The target was the Rap1a immunity protein domain-containing protein, from bacteria.

Target sequence: MKTTYRSLTALPLILMLSGNAYALSGQDYLDKCKEAITTPLEKETAQQAVNRALDAGSCGGFLGGTLGGMNLVGNMLLHKKALKRNFVCLDEGKQINELLKEFLVYLEGKPKNLEAPVQMHIFNHFSRKYHCKPIEKQ

Starting minibinder sequence: MPVFESEDDVEFLFDLAKETLESVKDEEILKEIVDMFLILAKYLPPKDRPRFLKLISDEVEEFKKKNQ

Modelled complex:
């Protein structure tokens, strides 16, 4: 039964990273989410404010969910000693809105391959910027 | 088109793969980890992809030698 459990352990990360049929592209995410967090229009209506807040929440939720899934799988692999470090180590107190803003800056700097799934860009940006130390590091 | 475009992006992915594959003790987990890195390899620049695939192959061979 080891085979069954191990296959299930790694599968969620593989699905998150390879879901291009159901994945939002980096370009789609940038287009939707940049507008949602941009300074509101002058004299914005209440309905416009609600719609922008819902879009911003959707963008933050997607990012937080992807990072949470990476963290979950990373923790499971660390527990099984298949990793020496987690994929992402966020600074304490980092708020999702701060992470969203910095990620959109990253996407604006990647004009060549914004058609790739946004999850790949999330992985590249956050694993690099929030690089973890190995659990046995000196 | 790569996601891992810069030399720093590429080097990070190579280091992560080597470190991870070296740490795996169980063959079934190794299989899943290899599958993960094969997916990530599609987003490397084409010029770096053969060397990355060789890294994976070499680490799998080292695992087999240690666990046979």
């Amino acid at each position: 039964m080891k085979t069954t459990y191990r296959s299930l352990t790694a599968l969620p990360l593989i699905l998150m990273l390879s879901g291009n049929a159901y994945a939002l592209s980096g370009q789609d995410y940038l287009d939707k989410c940049k507008e949602a967090i941009t300074t509101p229009l002058e004299k914005e209506t209440a309905q416009q404010a609600v719609n922008r807040a819902l879009d911003a929440g959707s963008c933050g939720g997607f990012l937080g969910g992807t990072l949470g899934g990476m963290n979950l799988v990373g923790n499971m692999l660390l527990h099984k000693k298949a990793l020496k470090r987690n994929f992402v180590c966020l600074d304490e107190g980092k708020q999702i809105n701060e992470l969203l803003k910095e990620f959109l800056v990253y996407l604006e700097g990647k004009p060549k391959n914004l058609e790739a799934p946004v999850q790949m860009h999330i992985f590249n940006h956050f694993s690099r910027k929030y690089h973890c130390k190995p659990i046995e590091k000196q | 088109m790569p996601v891992f475009e810069s030399e720093d992006d590429v080097e990070f992915l190579f280091d992560l793969a080597k470190e991870t594959l070296e740490s795996v003790k169980d063959e079934e987990i190794l299989k899943e980890i290899v599958d993960m890195f094969l997916i990530l390899a599609k987003y490397l620049p084409p010029k770096d992809r053969p060397r990355f695939l060789k890294l994976i192959s070499d680490e799998v061979e080292e695992f087999k030698k240690k666990n046979q």

All structures and outcomes here were computed with a structure prediction model, and none was checked by experiment.

The first variant changed I to H at position 29, in helix 2 of the starting binder, which served as the template. Predicted binding was greatly reduced. I29 had packed against the target's R6 and K80, whereas with histidine the binder could not be placed reliably. A polar ring may be a poor substitute for an aliphatic group against these long, basic side chains.

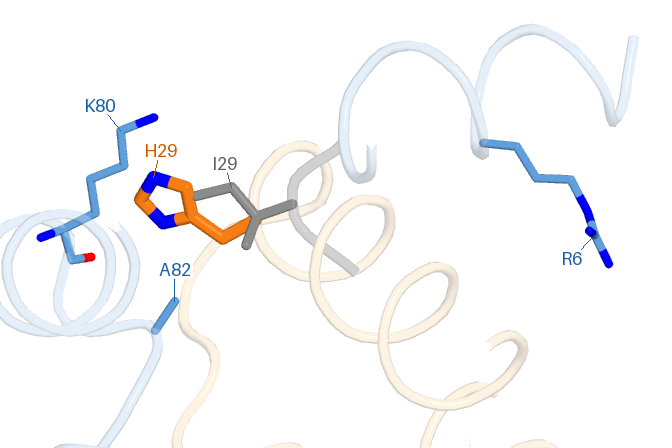
I to H at position 29 with target R6, K80 and A82, showing the old side chain in gray, the new one in orange and target residues in blue. Only one of the repeated predictions is pictured each time, with dashes for its possible hydrogen bonds; the discussion ignores those that don't recur across predictions.

Changing E to W at position 19, in helix 1, made the modelled interaction much weaker. E19 had rested against target K84 and formed a salt bridge with R85. The variant's pose was uncertain, plausibly because tryptophan removed the complementary charge while adding considerable bulk.

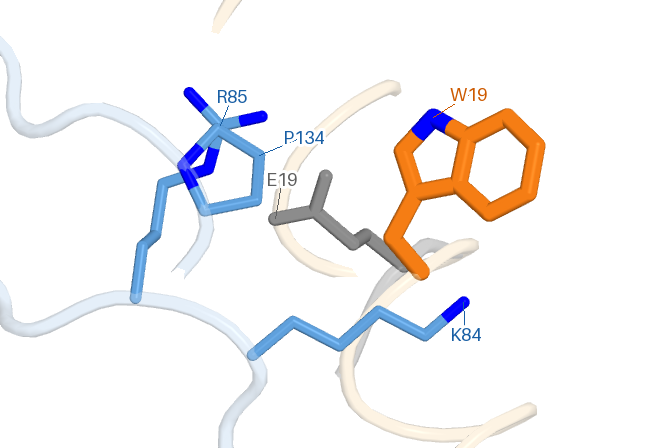
E to W at position 19, overlaid on the earlier pose, with target K84, R85 and P134.

The edit of S to I at position 23, also in helix 1, was predicted to be highly beneficial. Serine had hydrogen-bonded to the backbone of target A82 and touched K84. Isoleucine gave up that bond but packed along A82, L83 and K84. Covering this loop with a nonpolar side chain apparently outweighed both the lost bond and a lost contact between binder I33 and target L77. This variant became the template.

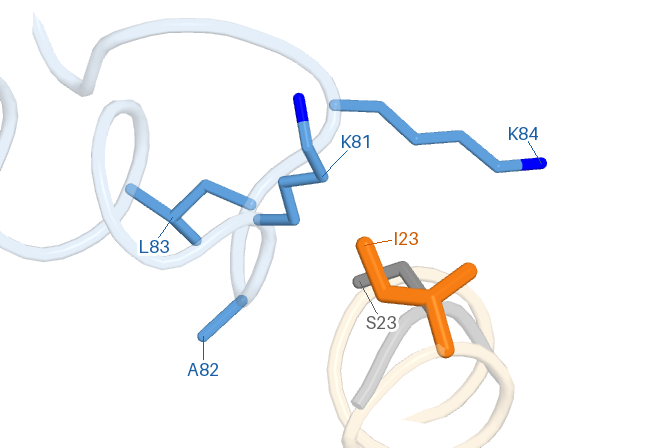
S to I at position 23, with target K81, A82, L83 and K84.

With L to Q at position 40, in helix 2, predicted binding fell sharply. L40 had sat against the target's L17, M120 and F123, and the glutamine variant had no dependable pose. Burying an amide in such a hydrophobic patch probably costs hydrogen bonds to water that the patch cannot replace.

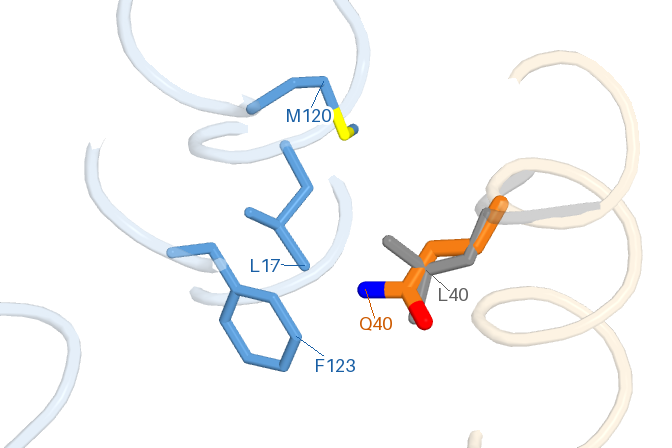
L to Q at position 40, overlaid on the earlier pose, with target L17, M120 and F123.

Next door, I to N at position 39 was predicted to be strongly deleterious. Isoleucine had packed against target I14 and L17, while asparagine kept no consistent contact with the target. Its polarity probably suited these aliphatic residues poorly, and asparagine also tends to destabilize helices.

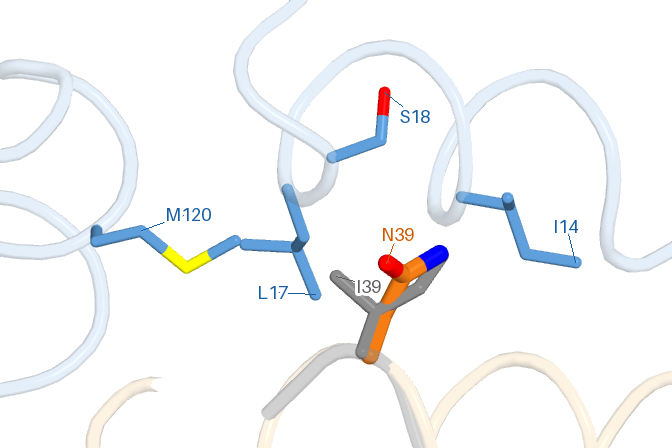
I to N at position 39, with target I14, L17, S18 and M120.

The modelled interaction became far weaker after P to G at position 2, in the binder's N-terminal loop. The backbone of P2 had hydrogen-bonded to target N113, but the variant could not be positioned with confidence. Glycine can make the same bond, so the contact alone did not explain the result. Proline's rigidity may have held the loop in a suitable shape.

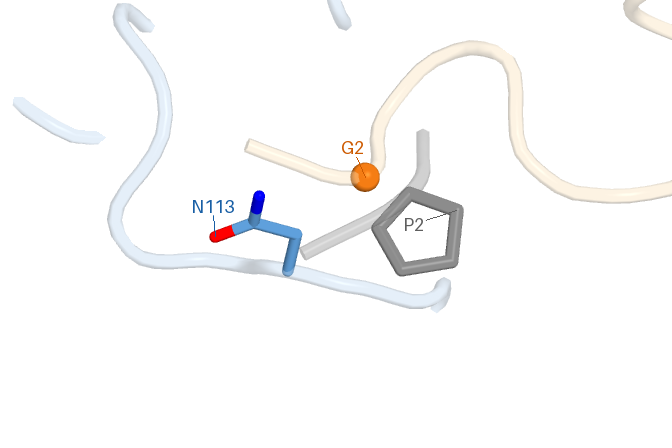
P to G at position 2, with target N113.

Changing V to Q at position 24, in the loop after helix 1, improved predicted binding. Valine had only packed against target A82. Glutamine kept that contact and added a hydrogen bond to the A82 backbone, the partner given up earlier at position 23. The bond likely accounted for the gain, which came despite binder E32 losing contact with target S7. The edit was carried into the template.

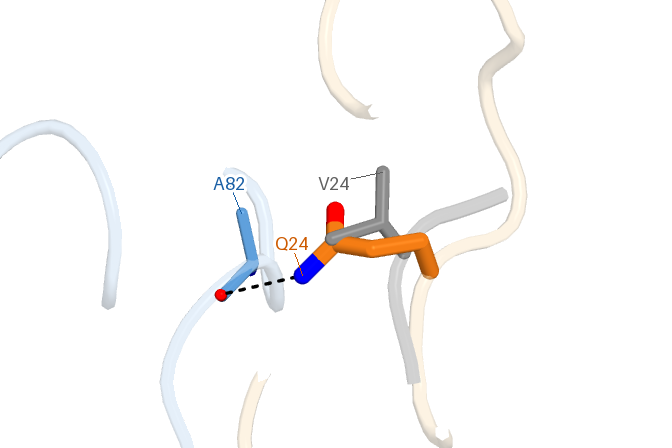
V to Q at position 24, with target A82.

With D to E at position 9, in helix 1, the modelled interaction got stronger. Aspartate had formed salt bridges with target K110 and R128. Glutamate retained them, hydrogen-bonded to N124, and packed against N124 and R128. The extra methylene seemingly gave the same charge a more useful reach, and this variant became the template.

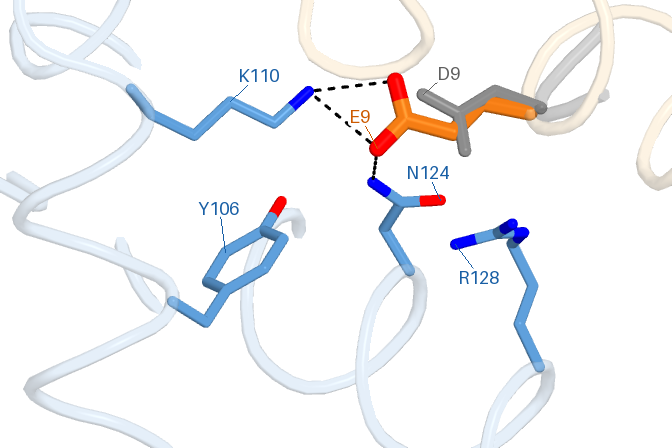
D to E at position 9, with target Y106, K110, N124 and R128.

The edit of M to L at position 1 was predicted to be neutral and was not kept. In the template, this terminal methionine only grazed target N113 and E115. Leucine made a hydrogen bond to N113 through its backbone, which suggested that the side chain itself contributed little.

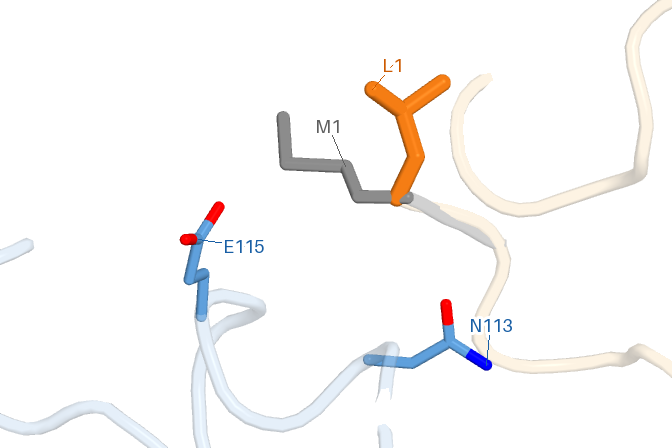
M to L at position 1, with target N113 and E115.

Predicted binding was essentially unchanged by I to V at position 23. Isoleucine had lain along target A82, L83 and K84, while valine packed against K84 alone. The contacts did not explain why this loss cost so little. Since serine had also touched K84, the nonpolar, branched character of the side chain may have mattered more than its reach. The template kept I23.

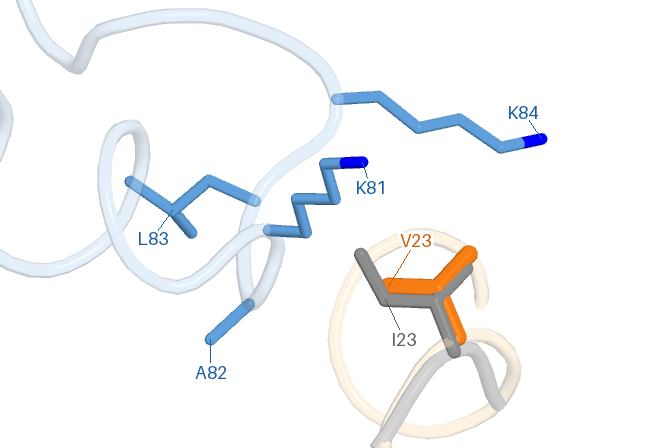
I to V at position 23, with target K81, A82, L83 and K84.

In the N-terminal loop, F to L at position 4 greatly weakened the modelled interaction. F4 had packed against target F123 and N124, and with leucine no reliable pose emerged. Hydrophobicity alone appeared insufficient here, perhaps because leucine lacks the broad, flat face of an aromatic ring.

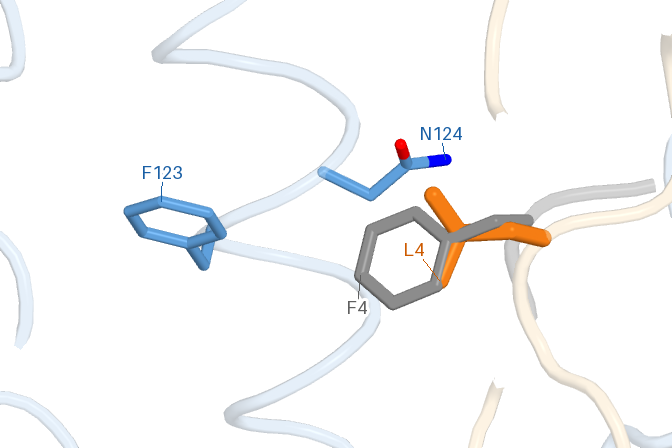
F to L at position 4, with target F123 and N124.

At the same site, F to T at position 4 was predicted to be severely deleterious. The binder's placement again became uncertain. Threonine is small and partly polar, so it presumably could not cover the surface of target F123 and N124 that the ring had occupied.

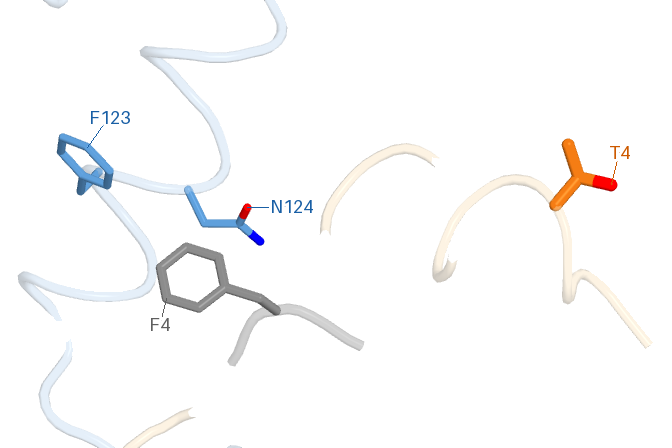
F to T at position 4, overlaid on the earlier pose, with target F123 and N124.

Changing M to F at position 36, in helix 2, left the modelled interaction about as strong as before. Methionine had packed against target L13 and L17, and phenylalanine additionally reached F87 and F123. The patch evidently had room for a ring, but the contacts did not reveal why the broader packing brought no gain. M36 stayed in the template.

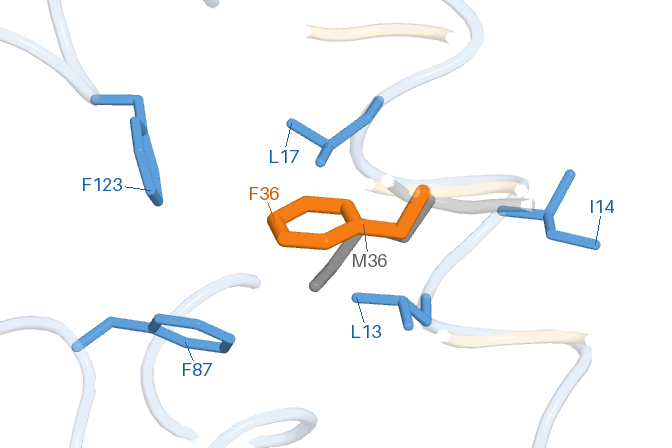
M to F at position 36, with target L13, I14, L17, F87 and F123.

The edit of I to V at position 29 was predicted to be neutral. I29 had packed against target K80, whereas valine merely brushed K80 and A82, and the backbone hydrogen bond from binder P2 to target N113 also disappeared. Since valine was tolerated and histidine was not, a compact aliphatic side chain seemed to matter more than close packing on K80. The template retained isoleucine.

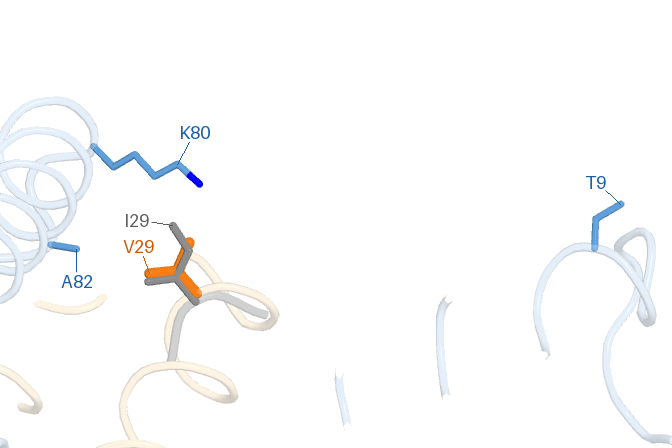
I to V at position 29, with target T9, K80 and A82.

After E to D at position 5, in the N-terminal loop, predicted binding stayed about the same. Both acids formed a salt bridge with target K110 and a hydrogen bond with N113, although binder L16 lost its contact with target F123 in the variant. Charge appeared more important than length here, and E5 was kept.

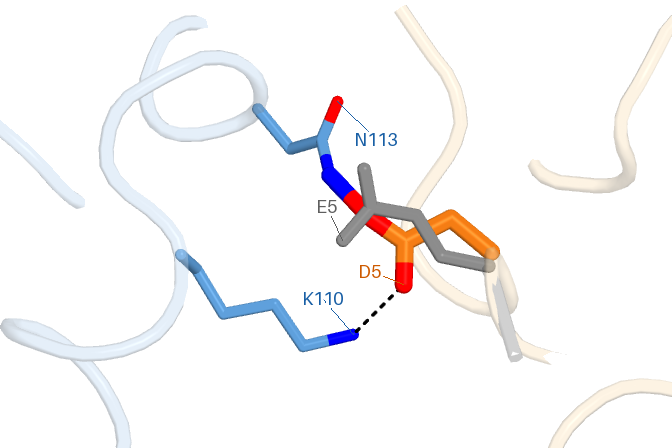
E to D at position 5, with target K110 and N113.

Changing F to Q at position 4 greatly reduced predicted binding. With the ring gone from target F123 and N124, the variant had no trustworthy pose. Glutamine could in principle hydrogen-bond to N124, but its result resembled those of leucine and threonine, pointing to a need for phenylalanine's size or aromatic shape.

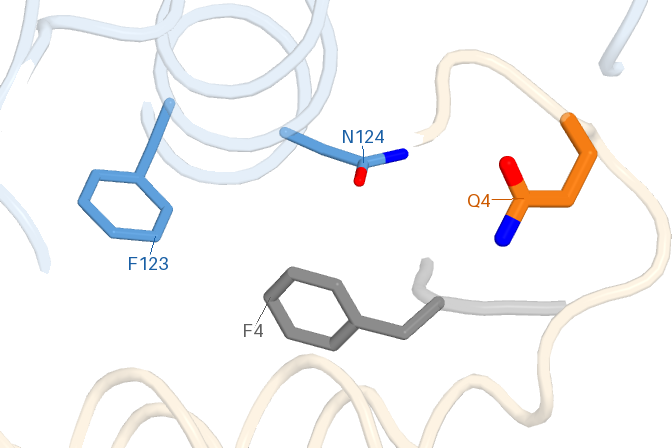
F to Q at position 4, overlaid on the earlier pose, with target F123 and N124.

The best design overall combined S to I at position 23, V to Q at position 24 and D to E at position 9. Its interface was modelled with confidence, and its predicted binding was greatly improved over the start.

Final minibinder sequence: MPVFESEDEVEFLFDLAKETLEIQKDEEILKEIVDMFLILAKYLPPKDRPRFLKLISDEVEEFKKKNQ

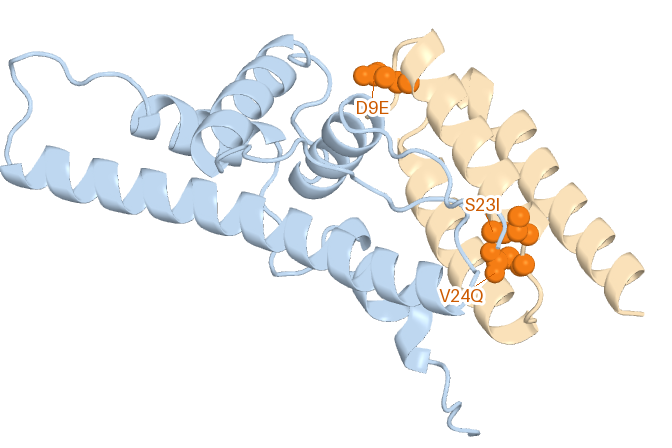
The final complex, with the target in pale blue, the binder in pale orange and the side chains that differ from the start as orange spheres.

For this target, the predictions favored a hydrophobic center with well-placed acids around it. That meant phenylalanine at binder position 4 against target F123 and N124, leucine at 40 against M120, and methionine or phenylalanine at 36 against L13 and L17. Isoleucine was preferred to asparagine at 39, although it made no clear contact in the final model. Binder V3, F12 and Y43 also packed against the target but were never varied.

Along the target's K80 to R85 stretch, the predictions favored isoleucine or valine at binder positions 23 and 29, glutamine at 24 to bond with the A82 backbone, and glutamate at 19 to pair with R85. Target K110 was well served by either acid at binder position 5 and by the longer glutamate at 9, which also engaged N124 and R128. The modelled results argued against polar replacements at binder positions 29, 39 and 40, glycine in place of P2, tryptophan in place of E19, and giving up the aromatic ring at position 4.